The site on this bacterial endoflagellar protein posed a mixed chemical problem. Its arginines called for acids or hydrogen-bond acceptors, while the hydrophobic side chains and exposed backbone between them called for a close fit. The binder was an antibody Fv, numbered here sequentially along each chain. All structures and binding effects were predicted by computation, with no input from experiment.

Target: MIRLTRINRVPLVLNADLIEHVEVTPDTVISLTTGQKFVVLETPEEVIERVIEYRRAINERAGGPAAGASDRGEKKGVDSV

Starting design: VH: QVQLQETGGGLVQPGGSMKISCVTSGFTFSDYAMSWVRQSPGKGLEWVAEITNKDFGETTYYAPSVKGRFTVSRDDSQNMVYLQMNNLRAEDTGIYYCAQMISPGSPDDYWGQGTTVTVSS VL: DIVLTQTPLTLPVSPGQRATISCRASQSLYYDDINSLNWYQQKPGQPPKLLVHAASNLASGVPARFSGSGSGTDFTLTIHPVEPEDFATYYCQQELGSVITFGGGTKLEIK

A model of the two together, with the target as the first chain:
């Protein structure tokens, strides 16, 4: 889940896996695969960054590429709430 | 008891720079967005800038009149919000308020008493 | 930017009477069942104080003689009956989108 802000400043908690595309007209419009649309304050770049952070957090909790390889010197990631 | 206190105002020449600060207490500062609002006799209240909390990315928003010249920032460990003002103009003169403006989950607003910034040759 | 036009600029009233202050937005403030229009009161030497949020919801501790109404582009703050402590300047403020703007203010004066 990622946190965004609707254009009326109401918080939005969104399943990032459902995002189909992001457009600017002139505000950021997030279209879900479900057909739902949300107008948000965040820029497309900010949305992308939050999706990247979400995917990193999932990989670190699921053990990531080398979860069983702590002897390989990989650092523990920080999960966002 | 919620308290907000602005400091750092004063006299500055056009083209100059100034940083003002707001120290807060009595609430969980890191949970809230913070705003700067200024007031002058000729223009009334003017919202200047906002910074969101960490969970919302500490995203910054600016009034068009200050965008590119002013930078809002926060230090959650110190319960402080800042406004760096560069390339100051006479029209930037006014009382600068630090505010926690209304938001979902916060039905009340809180404002400081303001600090005066005077831009004059 | 969304421009808010307040009328009147100055409103003389006597205590006990009704005061009506208008705010008109240059575009609709309605999105997803919310009108993003707030009202503030400011007394001399003090910061602004929130009275009404989302067009019609009174802030904590605000007396019931204050009420907000309207939708879309046209909004009204009503004070009835006006009390001596209500003589102040009133501002509307919008928060639809990333840029917040205030109206020019209405000074409520003793008649």

Binder residues are marked heavy or light. At the start, heavy E50 and light D32 formed salt bridges with target R9 and R6, light Y31 and CDR-L3 surrounded the target's I7–N8 loop, and CDR-H2 reached target R3, L4 and R50. Each variant was compared with the working design, the best up to that point.

## Variant 1: light 36, 98 and 100

Light S36D/S98N/I100V ranked far lower than the start. Light S36 had grazed target N8, while light S98 had hydrogen-bonded to target R9 through its backbone and light I100 had packed against that arginine. The variant had no reliable pose, so the loss could not be traced to one swap.

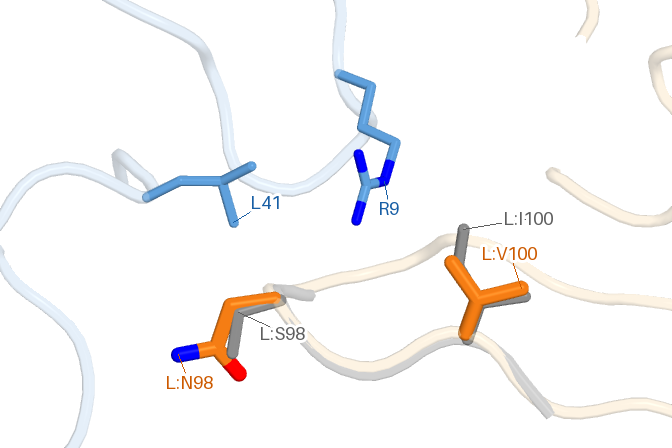
Light S98N/I100V overlaid on the earlier pose near target R9 and L41, with old side chains gray, new ones orange and target residues blue. Throughout, dashed lines are the polar contacts of just the one model drawn; only those that persist from model to model count as bonds in the text.

## Variant 2: heavy 57 and light 96

Predicted binding was reduced by heavy G57S/light L96Y. The serine, like the glycine, only brushed target R50. The leucine had touched target I7 and N8, but the tyrosine kept only I7, suggesting that a flat ring fitted this loop less well.

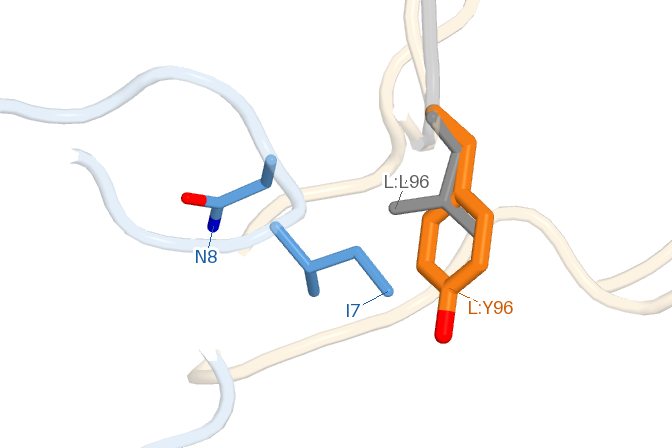
Light L96Y beside target I7 and N8.

## Variant 3: light 96 and 97

With light L96H/G97M, predicted binding was greatly reduced, and no dependable pose emerged. Besides the leucine's packing, the swaps put at risk the glycine's backbone hydrogen bonds to target I7 and R9. Such a close approach of backbones may leave little room for methionine.

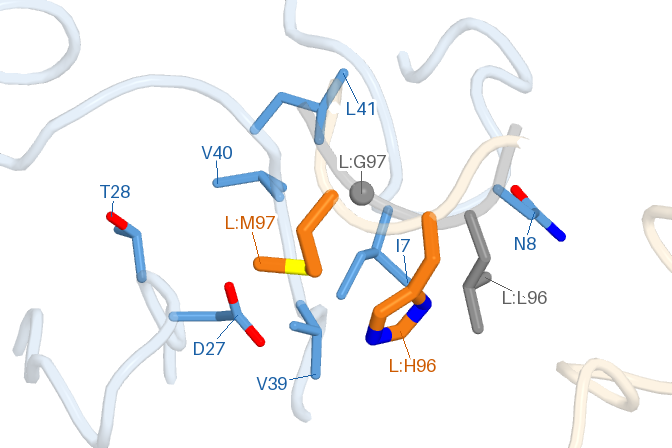
Light L96H/G97M overlaid on the earlier pose near target I7, N8 and L41.

## Variant 4: light 31, 97 and 100

Light Y31T/G97Y/I100Y ranked much lower, and its placement was uncertain. Light Y31 had packed against target I7, N8 and V39 and hydrogen-bonded to the latter two. Threonine probably could not span that surface, though the new tyrosines may also have crowded CDR-L3.

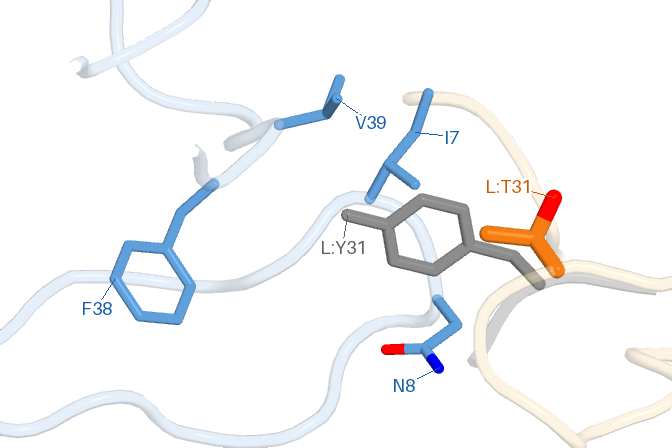
Light Y31T overlaid on the earlier pose near target I7, N8 and V39.

## Variant 5: heavy 58 and 104, light 97

Heavy E58Y/P104A with light G97S also ranked far lower, without a trustworthy pose. Heavy E58 had lacked a stable contact, and heavy P104 had rested on target P11. Even serine may be too large at light 97, although that swap was never tested alone.

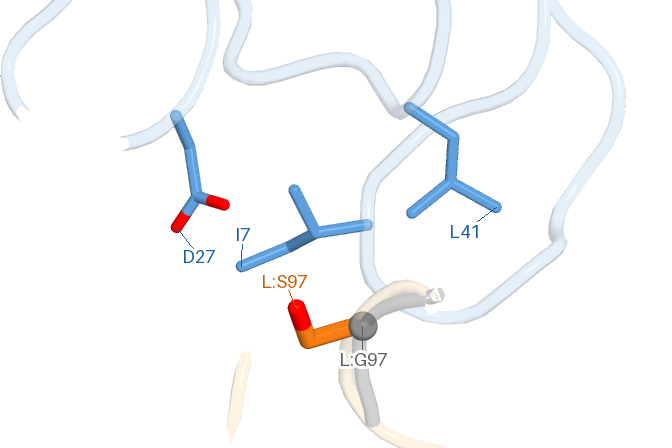
Light G97S near target I7, D27 and L41.

## Variant 6: heavy 105 and light 95

Heavy G105T/light E95Q improved predicted binding and became the working design. The threonine reached target P11, where glycine had made no lasting contact. The glutamine still packed against target R9 and added a backbone hydrogen bond to it. The glutamate had formed no salt bridge, so its charge was perhaps dispensable.

Meanwhile, heavy P104 moved from target P11 to R9 and V10, heavy F56 lost target R3, and light S98 lost its bond to target R9.

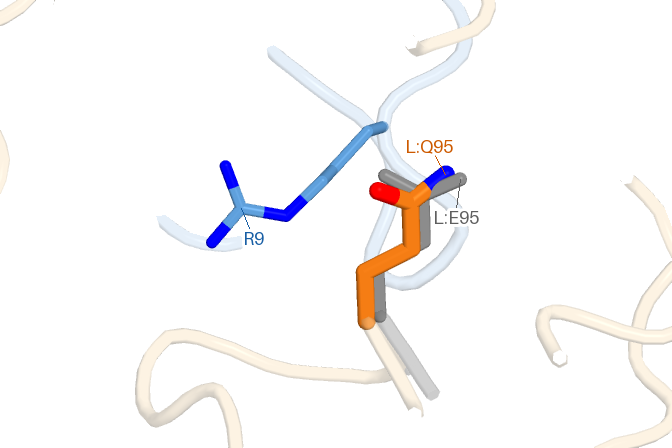
Light E95Q beside target R9.

## Variant 7: light 34 and 96

Light I34Y/L96M ranked lower than the new working design. Methionine preserved the leucine's contacts with target I7 and N8, and light S98 regained its bond to target R9. The tyrosine grazed target N8 but lost the isoleucine's faint touch on target V10. These small differences did not explain the decline.

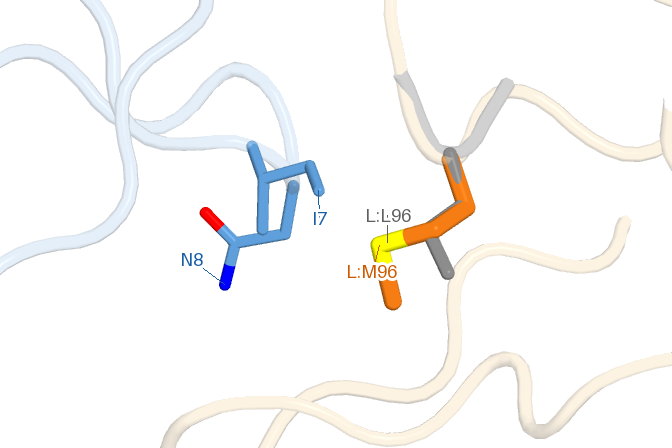
Light L96M beside target I7 and N8.

## Variant 8: light 31, 32 and 98

Predicted binding was sharply reduced by light Y31N/D32Y/S98Y, which could not be placed with confidence. The swaps removed both the ring covering the target loop and the acid paired with target R6. They also put bulk where serine had only skimmed target R9 and L41. Any of these could have contributed.

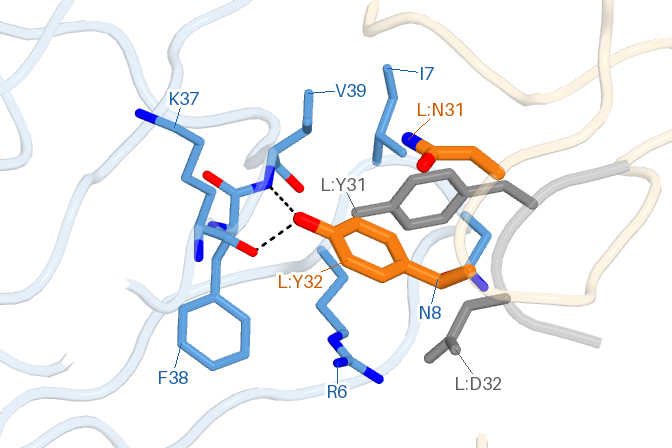
Light Y31N/D32Y near target R6, I7, N8 and V39.

## Variant 9: heavy 104, light 32 and 100

Heavy P104F with light D32L/I100L ranked far lower. The phenylalanine touched target V10 and P11 in place of R9 and V10, and heavy F56 recovered target R3. Light L32 offered target R6 only packing instead of a salt bridge, and light L100 scarcely reached target R9. Weaker engagement of both arginines was a plausible cause.

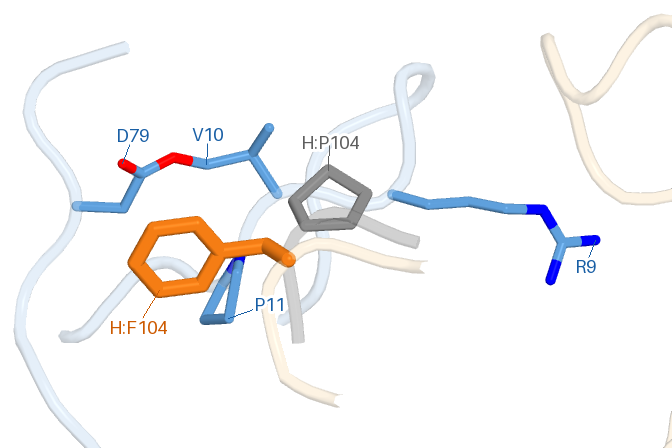
Heavy P104F near target R9, V10 and P11, with the old binder overlaid on the new pose.

## Variant 10: heavy 50 and 55

Heavy E50T/D55E reduced predicted binding. The longer acid at heavy 55 turned a glancing contact with target R3 into packing and a salt bridge, but threonine at heavy 50 gave up the salt bridge to target R9. The exchange suggested that pairing with R9, which several binder residues surrounded, was worth more.

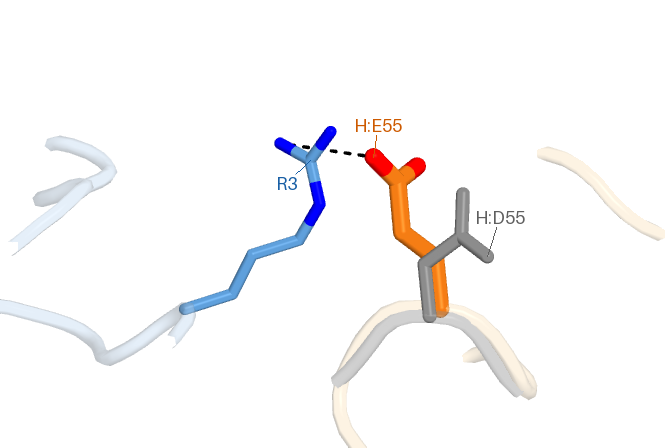
Heavy D55E beside target R3.

## Variant 11: light 31, 96 and 98

Light Y31N/L96I/S98F ranked much lower. Asparagine kept the backbone hydrogen bond to target N8 but lost the tyrosine's packing and its bond to target V39. Isoleucine held target N8 but not I7. The phenylalanine's backbone bonded to target R9, which apparently could not offset the thinner coverage of the loop.

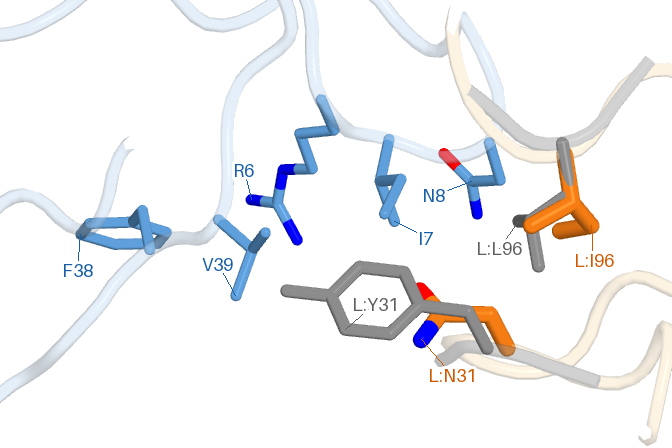
Light Y31N/L96I near target I7, N8 and V39.

## Variant 12: heavy 57, 58 and 102

Predicted binding was improved by heavy G57S/E58Y/I102A, and all three swaps were carried forward. The serine now hydrogen-bonded to target R50, which it had not done in variant 2, so that bond seemed to depend on context. Heavy 58 and 102 made no steady contact before or after, and any effect was presumably indirect.

Heavy F56 regained target R3 and light S98 its bond to target R9, while heavy P104 lost R9.

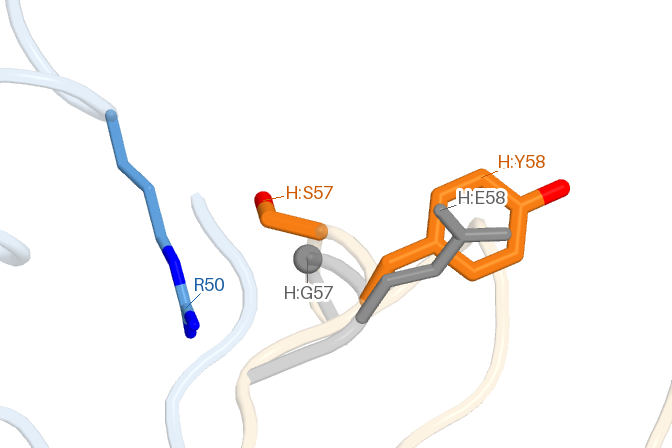
Heavy G57S/E58Y near target R50.

## Variant 13: light 96, 98 and 99

Light L96Y/S98T/V99P ranked far lower and gave no reliable pose. Tyrosine again replaced the leucine lying against target I7 and N8. Proline, replacing a valine that hardly touched target R9, may have distorted the neighboring backbone, where light 98 had bonded to that arginine.

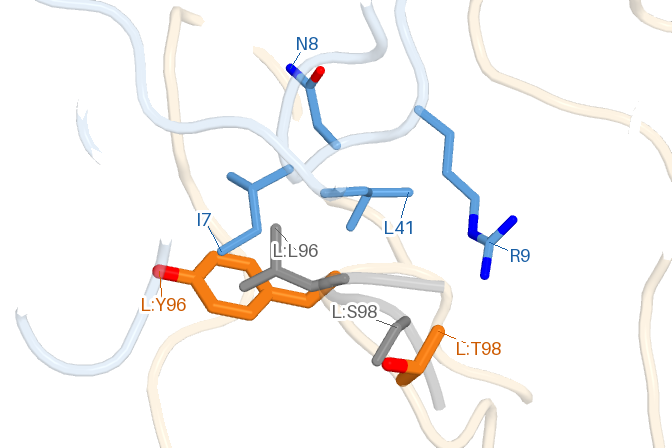
Light L96Y/S98T overlaid on the earlier pose near target I7, N8, R9 and L41.

## Variant 14: heavy 56, light 31 and 100

Heavy F56L with light Y31L/I100D greatly reduced predicted binding. Heavy L56 kept target R3, L4 and R50 but lost P11, and light L31 retained only target N8. The aspartate exchanged packing for a salt bridge with target R9. The pose shifted, however, separating heavy Y61 from target L41 and breaking the bond from light S98 to R9. The new charge pair apparently could not compensate.

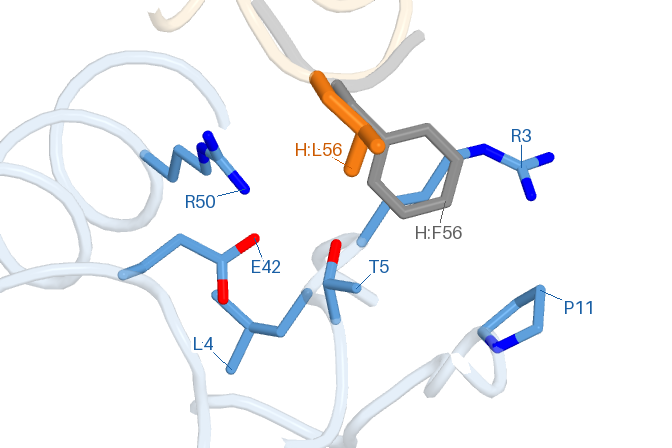
Heavy F56L near target R3, L4, P11 and R50.

## Variant 15: heavy 32 and 103, light 98

Heavy Y32H/S103I with light S98T ranked higher and became the working design. The isoleucine packed against target R9 and P11, where serine had only grazed R9. The threonine kept the backbone bond to target R9 and added packing on target L41, which heavy Y61 ceased to touch. Light Q95 traded packing on R9 for a backbone bond, and heavy 32 stayed out of steady contact.

The added nonpolar contact was a likely benefit, though no swap was isolated. Light S98T had also appeared in variant 13, a reminder that one swap need not share the fate of its group.

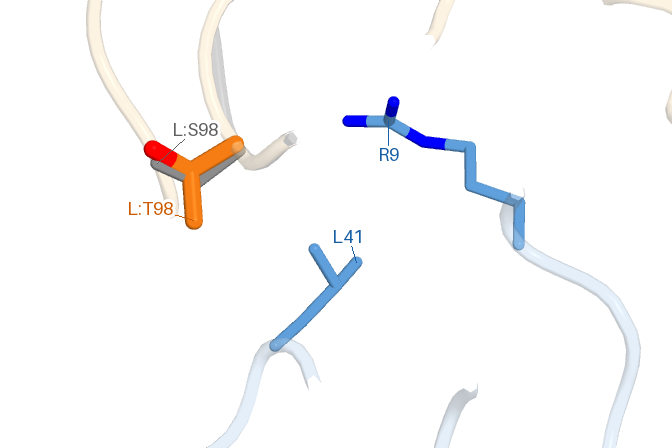
Light S98T beside target R9 and L41.

## Variant 16: heavy 56, light 34 and 100

Predicted binding was reduced with heavy F56W and light I34T/I100D. Tryptophan extended the packing to target P11 and V13 and added hydrogen bonds to target L4 and T5. The threonine bonded to target N8, and the aspartate again paired with target R9. Yet the pose shifted, and light Y31 and T98 lost their backbone bonds to target N8 and R9. Those bonds may have mattered more than the new contacts.

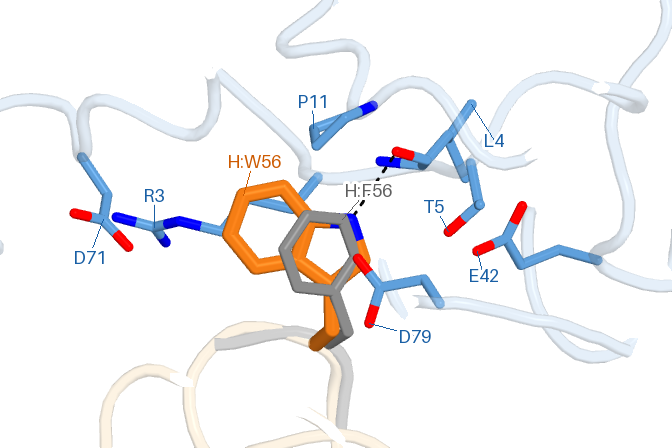
Heavy F56W near target L4, T5 and P11, with the old binder overlaid on the new pose.

## The resulting design

Variant 15 was the best overall. It ranked far higher than the start, had a confidently predicted interface, and carried heavy Y32H/G57S/E58Y/I102A/S103I/G105T and light E95Q/S98T.

Final design: VH: QVQLQETGGGLVQPGGSMKISCVTSGFTFSDHAMSWVRQSPGKGLEWVAEITNKDFSYTTYYAPSVKGRFTVSRDDSQNMVYLQMNNLRAEDTGIYYCAQMAIPTSPDDYWGQGTTVTVSS VL: DIVLTQTPLTLPVSPGQRATISCRASQSLYYDDINSLNWYQQKPGQPPKLLVHAASNLASGVPARFSGSGSGTDFTLTIHPVEPEDFATYYCQQQLGTVITFGGGTKLEIK

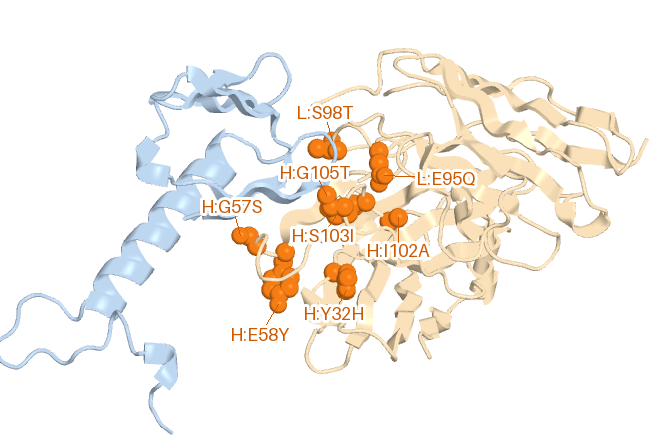
The final complex, with the target pale blue, the binder pale orange and side chains that differ from the start as orange spheres.

The predictions favored a close fit around target R6 to R9. That meant acids at heavy 50 and light 32 for the arginines, tyrosine at light 31 and leucine at light 96 for the loop, and glycine at light 97 for backbone pairing. Around target R9, V10, P11 and L41, they favored modest branched side chains: isoleucine at heavy 103 and light 100, and threonine at heavy 105 and light 98. In CDR-H2, phenylalanine at heavy 56 suited target R3 and L4, and hydroxyls at heavy 57 and 59 suited target R50.

Because swaps always came in groups, these preferences remain inferences. The predictions argued against shrinking light Y31, adding a side chain at light 97, crowding CDR-L3 with rings, or gaining a salt bridge at the expense of existing bonds to target N8 and R9.